Replacements in an antibody Fv directed at a YlbF family regulator

The target was a YlbF family regulator from Bacillota: MDLVSKARELGIEISKSDKFIEYKNLYNQVYKDEKNKEMIDDFRKKVVDYQLNYANKGKESEEELKKLENLQNIMMMNQDLGKFLIAETNFSIELKDIYEAIEKELELE

The starting Fv was: VH: QITLKESGPTLVKPTQTLTLTCTFSGFSLSTDDVYLSWIRQPPGKALEWLALIYDENFKLNNPSLKSRLTVTKDTSKNQVVLTMTNMDPVDTATYYCARVPRNFVIDYWGQGTLVTVSS VL: DIQMTQSPSSLSTSVGDRVTITCRASQGIKNYLAWYQQKPGKAPKLLIYETSNLQSGVASRFSGSGSGTDFTFTISSLQPEDVATYFCQQDQMLPLTFGQGTKLEIK

This is the structural model for those sequences.
Amino acid sequence: MDLVSKARELGIEISKSDKFIEYKNLYNQVYKDEKNKEMIDDFRKKVVDYQLNYANKGKESEEELKKLENLQNIMMMNQDLGKFLIAETNFSIELKDIYEAIEKELELE
Amino acid sequence: QITLKESGPTLVKPTQTLTLTCTFSGFSLSTDDVYLSWIRQPPGKALEWLALIYDENFKLNNPSLKSRLTVTKDTSKNQVVLTMTNMDPVDTATYYCARVPRNFVIDYWGQGTLVTVSS
Amino acid sequence: DIQMTQSPSSLSTSVGDRVTITCRASQGIKNYLAWYQQKPGKAPKLLIYETSNLQSGVASRFSGSGSGTDFTFTISSLQPEDVATYFCQQDQMLPLTFGQGTKLEIK
């Protein structure tokens, strides 16, 4: 079995995980509401912009991180958005663990 | 068996800082996808939500009390701590900690602790 | 903040009677409403969540209905152990807010 086929098998197993199923269900629920969709998309764009302008360059901005925190807090006050953000975080942690397991096998020393 | 228990002082003088600890068992924050919340009830009055915490990154205080409230989590002890500064006699209430599933519905309550603020 | 207004503030009725308590939200809360029972000196107990879903272990004589801003809690046949104060709570938005309560007594 080639590497791409093994990667598809891993993707299938990830798609069966409780954290992905919950994330997917809440994603679909939230994105039906146009105002919720706009708010999530705006937050994600701002997170990506912070990654590109600061974190990926080895920099930090306390001011910009506080703006992201405040936006996250506003979203958390809404039950629908709050549930989605938590599910997204839980699934992101799962993906991080998987990536770290892969990276450990690729260490050059 | 899910349990929650509030502990801390029952008498506080005006201007002092109140610290309450919620010790819980039968569930885990974050990994069981639940919040822990603080709620108070002044004698004969409606319940008032104070704060909730999911983890270090997701915690919220009631805006009307935001500058007075701090909520922290001690994962190693299954404890959540509420700190409330500048206590006043109007803050006399029974203080509850409570478990809150993903929806903001409160499914388990602690027994509560009456905190009296008096000279 | 979303204000919750309950009616009546107190109610005295007989064992076996049907009890109806209403709750009105100051703005639409979809079906995000819960009902709690609180006996004197005790913590509240969740009875109903999401307007009409009965919590596990709660007697079937308790029910709820409504949507948007107007909600109703019903006890189909009052029992002696149902003497308590009942509260509604909205969970659409933080801060969570509660009705002022309805004290239920038996004649």

The site was mostly helical. Target Met76, Met77 and Ile86 offered nonpolar surface to VH, while VL hydrogen-bonded to Met77, Gln79 and Asp80. All structures and outcomes were computed, and no affinity was measured. Antibody residues, numbered sequentially along each chain, carry the prefix VH or VL; unprefixed residues belong to the target.

1. Methionine in place of VH Phe58, tyrosine in place of VH Leu60 and phenylalanine in place of VL Met93 lowered predicted affinity. The original VH pair had covered Met76, Met77 and Ile86, and VL Met93 had rested against Asn78. No reliable pose emerged to show which replacement mattered, and the starting Fv remained the current lead.

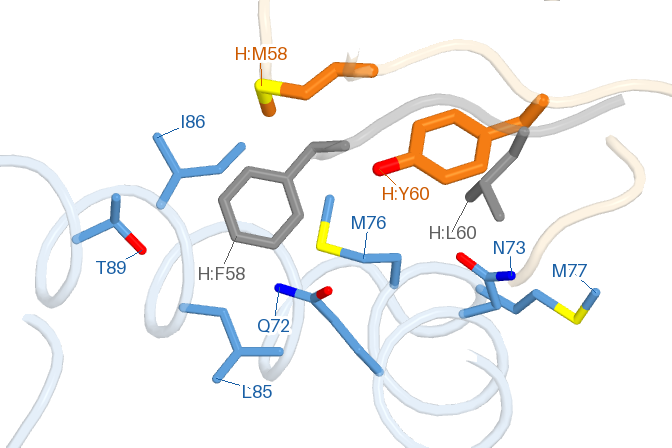
Methionine in place of VH Phe58 and tyrosine in place of VH Leu60 near Met76, Met77 and Ile86, with old side chains gray, new ones orange and target residues blue. Here and below, any dashes link polar atoms that lie close in one sampled model; the discussion ignores those that don't recur across predictions.

2. Glycine in place of VH Arg102 and tryptophan in place of VH Phe104 were predicted to be helpful. The phenylalanine had met only Gln79, whereas the larger indole also reached Met77 and Asn78. The arginine's salt bridge to Glu22 disappeared, as did packing between VL Tyr32 and Gln79, but VL Lys30 gained a salt bridge to target Asp33. Broader aromatic contact plausibly outweighed the losses, although neither replacement was tested alone. This design became the current lead.

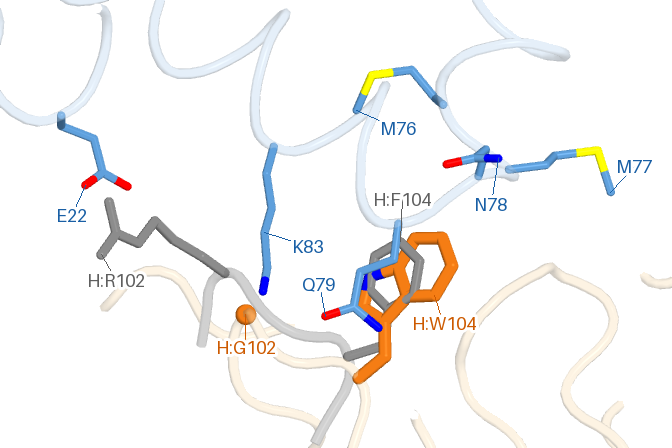
Glycine in place of VH Arg102 and tryptophan in place of VH Phe104, with Glu22, Met77, Asn78 and Gln79.

3. With alanine in place of VH Asn57, tyrosine in place of VH Trp104 and alanine in place of VL Leu94, predicted affinity was much lower. VH Asn57 had made no lasting contact, but the other residues had both touched Met77. Shrinking them together may have left it poorly covered, though the complex could not be modelled confidently.

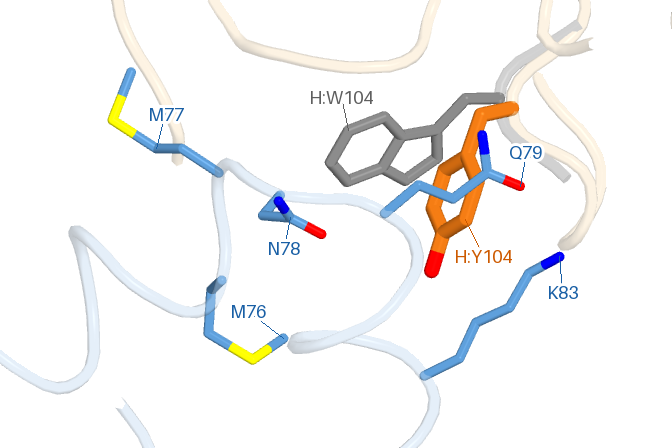
Tyrosine in place of VH Trp104, overlaid on the earlier pose beside Met77, Asn78 and Gln79.

4. Proline in place of VL Gln92 and asparagine in place of VL Leu94 were predicted to be very harmful. These positions had formed main-chain hydrogen bonds with Gln79 and Met77, respectively. Proline restricts the backbone and lacks an amide hydrogen, while polar asparagine suits a methionine neighbour poorly. Either could have disturbed the pairing, but the pose was uncertain.

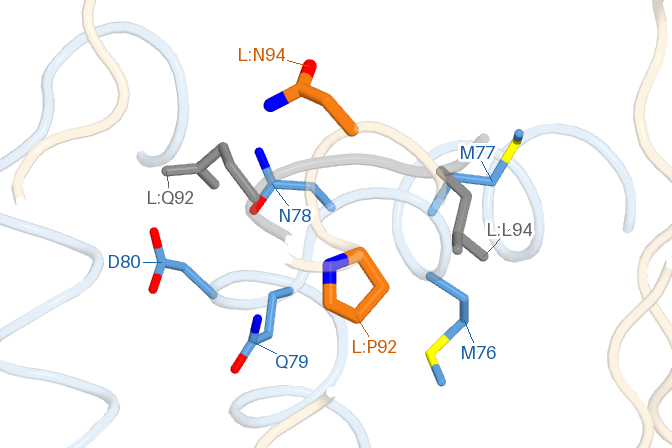
Proline in place of VL Gln92 and asparagine in place of VL Leu94, overlaid on the earlier pose near Met77 and Gln79.

5. Tyrosine in place of VH Leu60 and threonine in place of VL Pro95 gave lower predicted affinity. The tyrosine still met Met77, but the proline's faint contact with it vanished and the Fv sat differently. A bulkier ring or a looser loop might have caused the shift.

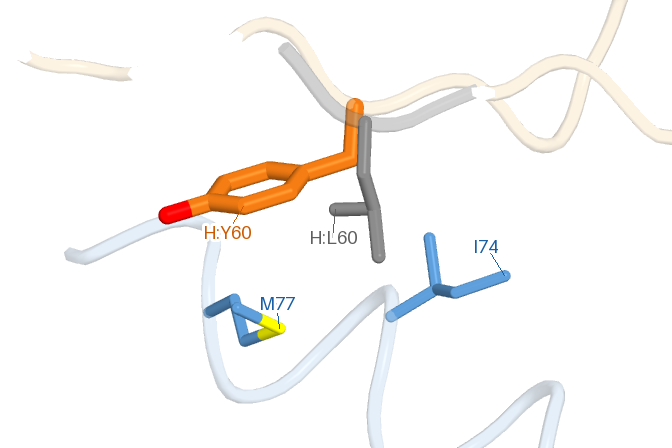
Tyrosine in place of VH Leu60 near Ile74 and Met77, with the earlier Fv overlaid on the new pose.

6. Aspartate in place of VH Pro101, phenylalanine in place of VH Trp104 and asparagine in place of VL Asp91 sharply lowered predicted affinity. The proline had no stable target contact, but the indole had lain against Gln79 and VL Asp91 had hydrogen-bonded to it. Altering both partners of Gln79 was a possible cause, with no dependable pose to confirm it.

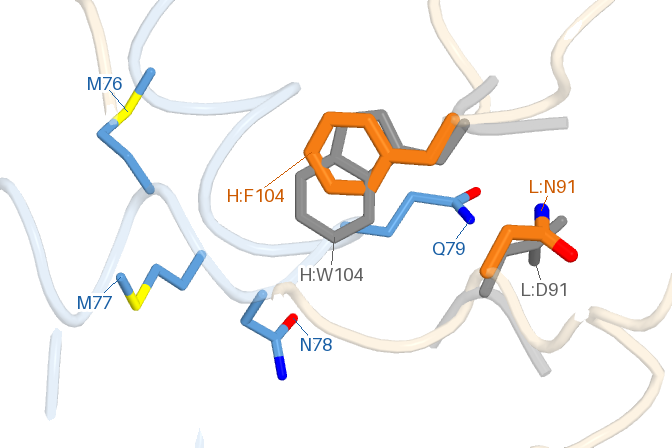
Phenylalanine in place of VH Trp104 and asparagine in place of VL Asp91, with Met77, Asn78 and Gln79.

7. Phenylalanine in place of VH Tyr54 was predicted to be harmless. Neither ring engaged the target consistently in this setting, so removing the hydroxyl apparently cost little. Design 2 remained the current lead.

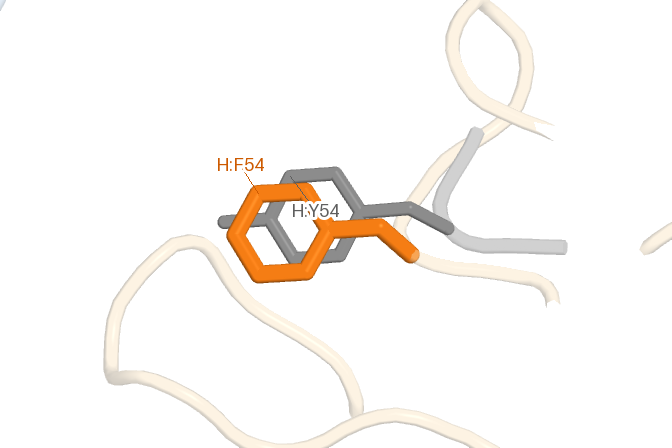
Phenylalanine in place of VH Tyr54, with no target residue close enough to draw.

8. For glutamate in place of VH Asn103, leucine in place of VH Trp104 and tyrosine in place of VL Gln92, predicted affinity was far lower. All the original residues had bordered Gln79, the asparagine only lightly. Leucine could hardly have matched the indole's flat surface, but without a trustworthy pose the cause remained open.

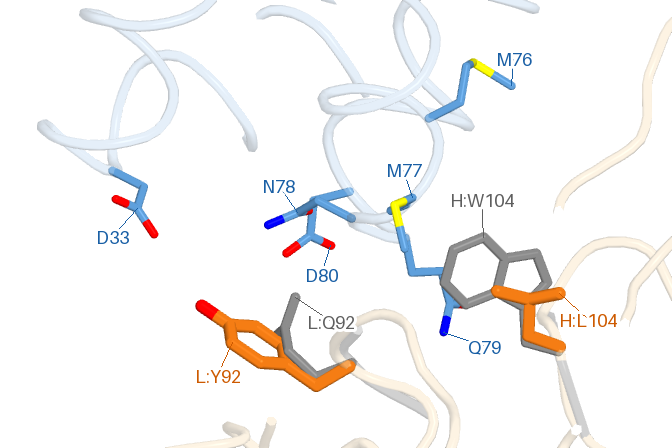
Leucine in place of VH Trp104 and tyrosine in place of VL Gln92, overlaid on the earlier pose near Met77, Gln79 and Asp80.

9. Asparagine in place of VH Asp33, threonine in place of VH Val34 and alanine in place of VL Leu94 gave higher predicted affinity. The alanine preserved both the main-chain bond and the packing with Met77. The asparagine grazed Glu22 and Ile86, while the threonine made no regular contact. Elsewhere, VH Tyr54 gained a hydrogen bond to Asn90, VH Pro63 left Met77, and VL Lys30 lost its bridge to target Asp33. Removing a negative charge that had initially lain near Glu22 may have eased repulsion, though this was not isolated. All three replacements entered the current lead.

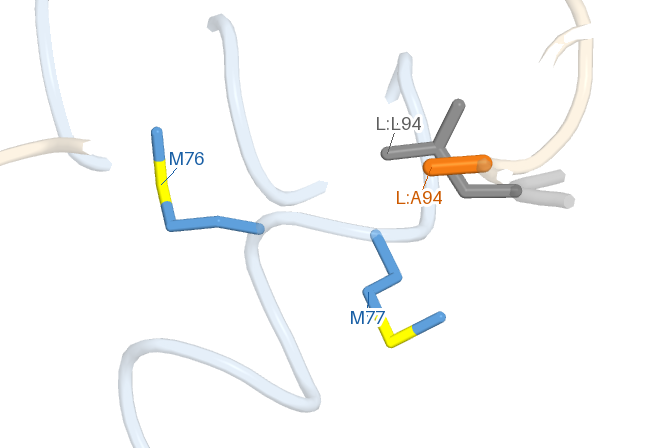
Alanine in place of VL Leu94, beside Met76 and Met77.

10. Phenylalanine in place of VH Tyr54, tyrosine in place of VH Phe58 and arginine in place of VH Trp104 were predicted to be harmful. The Fv adopted another pose, where the new tyrosine hydrogen-bonded to Asp42 and the Phe43 backbone and the arginine only brushed Asn73. These contacts apparently failed to compensate for those the old residues had made with Met76, Met77, Gln79, Ile86 and Asn90.

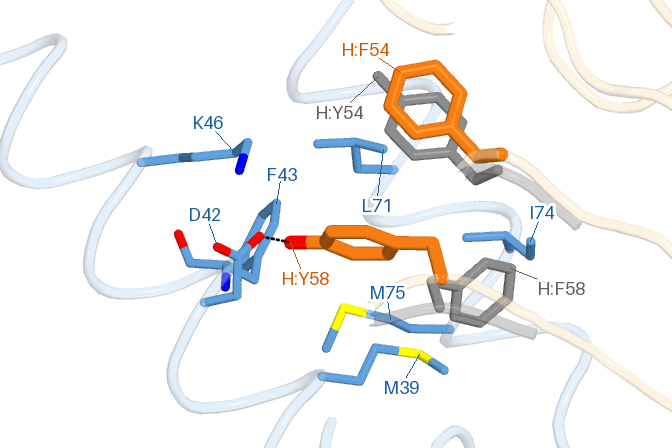
Phenylalanine in place of VH Tyr54 and tyrosine in place of VH Phe58 near Asp42, Phe43 and Leu71, with the earlier Fv overlaid on the new pose.

11. Asparagine in place of VH Pro101 raised predicted affinity. Neither residue held a contact with the target, but nearby VH Asn103 acquired a hydrogen bond to Lys83. Releasing the proline's constraint may have let the loop settle more favorably. This design became the current lead.

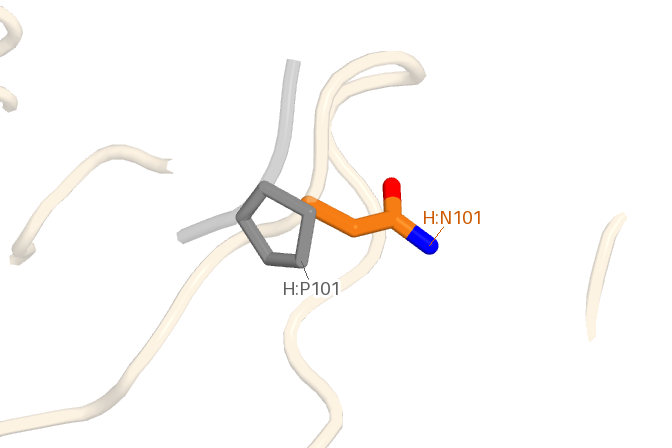
Asparagine in place of VH Pro101, with no target residue within drawing range.

12. Glutamine in place of VH Glu56 and tyrosine in place of VH Phe58 left predicted affinity about the same. VH position 56 stayed out of contact. The tyrosine retained Met76 and Ile86, reached Gly82 and hydrogen-bonded to the Met76 backbone. The cost of removing water from its hydroxyl may have cancelled that gain, and neither replacement was kept.

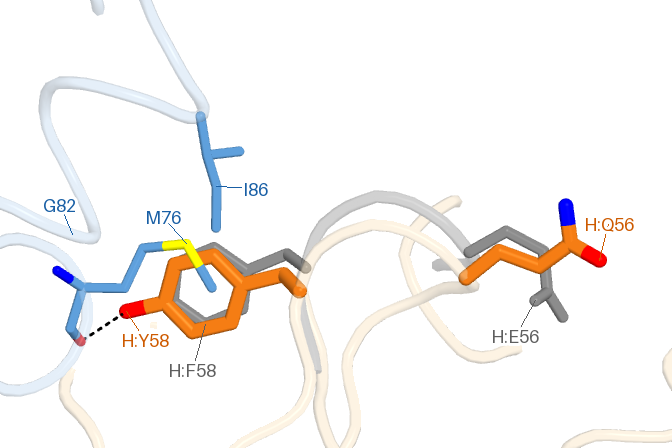
Glutamine in place of VH Glu56 and tyrosine in place of VH Phe58, with Met76, Gly82 and Ile86.

13. Isoleucine in place of VH Leu36, again with glutamine in place of VH Glu56 and tyrosine in place of VH Phe58, was predicted to be harmless. The tyrosine repeated its contacts, and neither residue at VH position 36 engaged the target. The current lead was unchanged.

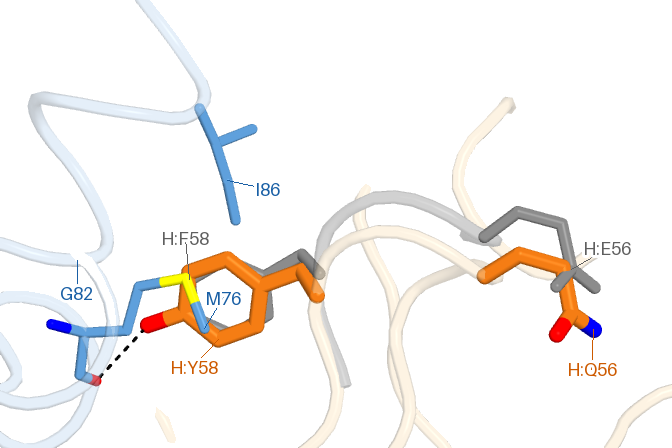
Glutamine in place of VH Glu56 and tyrosine in place of VH Phe58 in this design, near Met76, Gly82 and Ile86.

14. Glycine in place of VH Trp104 was predicted to be very harmful. The position lost its contacts with Met77 and Gln79, and the pose changed. As a lone replacement, this gave the clearest evidence that the indole anchored the modelled complex, although glycine's flexibility may also have contributed.

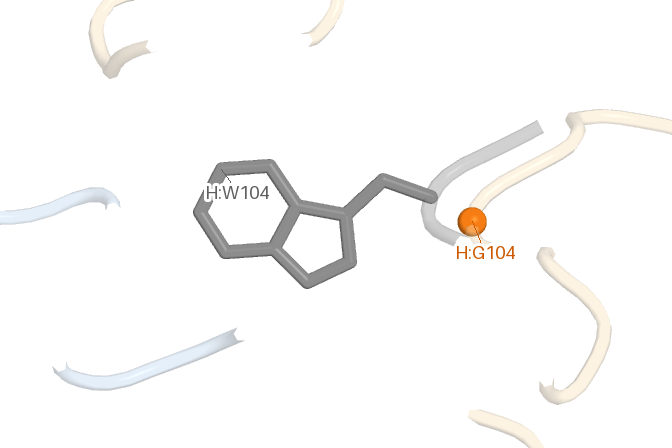
Glycine in place of VH Trp104, with the earlier Fv overlaid on the new pose and no target residue near enough to draw.

15. With leucine in place of VL Gln92 and methionine in place of VL Ala94, predicted affinity fell steeply. Yet the main-chain bonds to Gln79 and Met77 persisted, as did packing against Met77. The contacts did not explain this result.

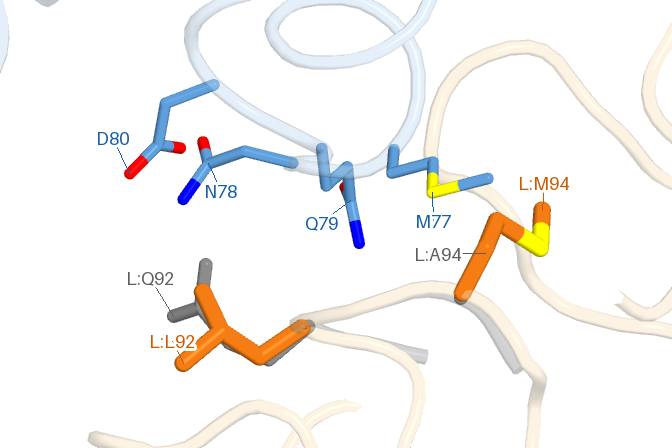
Leucine in place of VL Gln92 and methionine in place of VL Ala94, along Met77 to Asp80.

16. Tyrosine in place of both VH Phe58 and VH Trp104, with asparagine in place of VL Asp91, gave much lower predicted affinity. The tyrosines hydrogen-bonded to Thr89 and the Met76 backbone, respectively. However, VH position 104 lost Met77, and VL position 91 kept only its backbone bond to Gln79. The added bonds seemingly could not replace these central contacts.

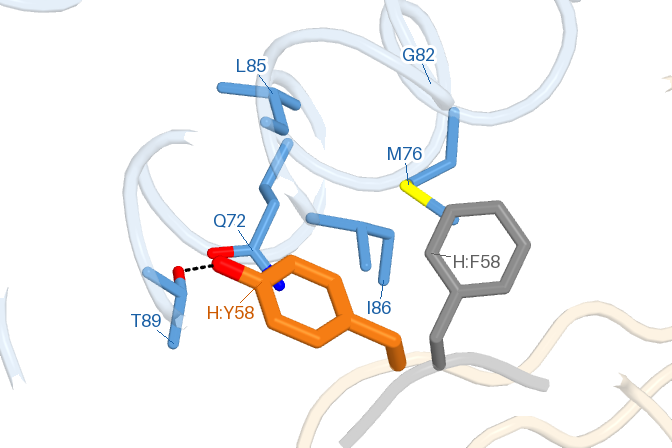
Tyrosine in place of VH Phe58, with Gln72, Met76, Ile86 and Thr89.

17. Isoleucine in place of VH Asn57, leucine in place of VH Trp104 and asparagine in place of VL Gln92 were predicted to be strongly harmful. No convincing pose was found. Losing the indole over Met77 and Gln79 was a likely contributor, though the VL backbone bond to Gln79 might also have suffered.

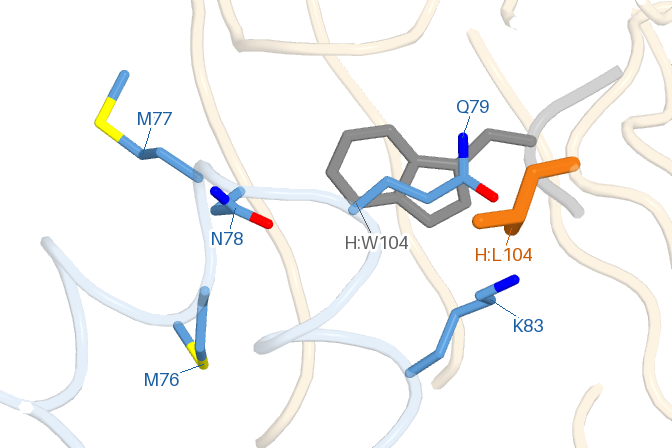
Leucine in place of VH Trp104, overlaid on the earlier pose beside Met77 and Gln79.

18. Tryptophan in place of both VH Asn57 and VL Ala94, with serine in place of VH Trp104, greatly lowered predicted affinity. The serine hydrogen-bonded to Gln79 and Lys83, while VH Asn103 lost its bonds to those residues. The new VH tryptophan merely skimmed Gln72. The VL tryptophan lay against Met77 and Gln79, suggesting that an indole reaching them from elsewhere was no substitute.

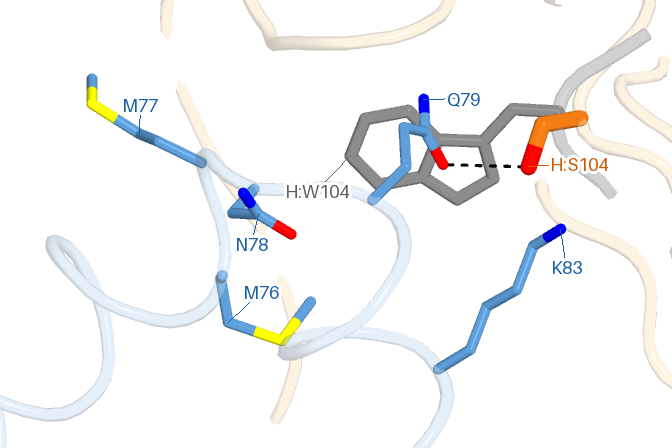
Serine in place of VH Trp104, with Met77, Gln79 and Lys83.

Design 11 was the best overall, with far higher predicted affinity than the start: VH: QITLKESGPTLVKPTQTLTLTCTFSGFSLSTDNTYLSWIRQPPGKALEWLALIYDENFKLNNPSLKSRLTVTKDTSKNQVVLTMTNMDPVDTATYYCARVNGNWVIDYWGQGTLVTVSS VL: DIQMTQSPSSLSTSVGDRVTITCRASQGIKNYLAWYQQKPGKAPKLLIYETSNLQSGVASRFSGSGSGTDFTFTISSLQPEDVATYFCQQDQMAPLTFGQGTKLEIK

It carried VH Asn33, VH Thr34, VH Asn101, VH Gly102, VH Trp104 and VL Ala94. Its interface was modelled with moderate confidence.

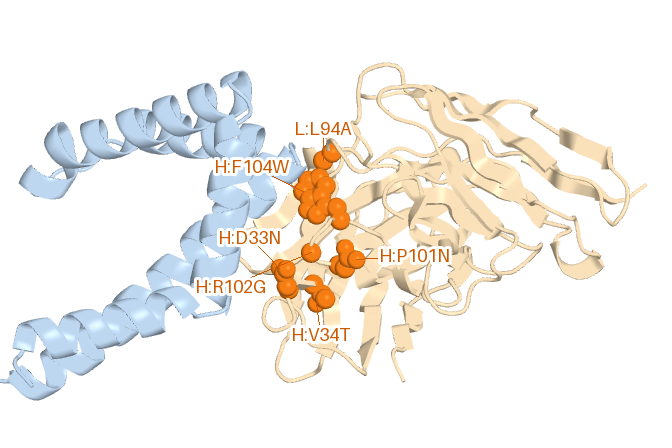
The whole final complex, with the target pale blue, the Fv pale orange and side chains that differ from the start as orange spheres.

The predictions favored a binder centred on target Met77 to Asp80. VH position 104 called for tryptophan across Met77 and Gln79. VL Gln92 and VL Ala94 paired with the target backbone, VL Met93 lay against Met77 and Asn78, VL Asp91 hydrogen-bonded to Gln79, and VL Lys30 and VL Tyr32 offered Asp80 a positive charge and a hydrogen bond. Alongside, aromatic residues at VH positions 35, 54 and 58 covered Ile86, while VH Leu60 met Met76 and Met77. VH Tyr54 and VH Asn103 added polar contacts with Asn90 and Lys83.

Asparagine was favored over proline at VH position 101, while neutral VH Asn33 and small VL Ala94 were supported only in combination. The chief thing to avoid was replacing VH Trp104. Replacing VL Asp91 or VL Gln92, putting tyrosine at VH position 60, or putting asparagine, methionine or tryptophan at VL position 94 also accompanied lower predicted affinity, though always alongside other changes. Extra hydrogen bonds did not make up for lost central contacts in these models.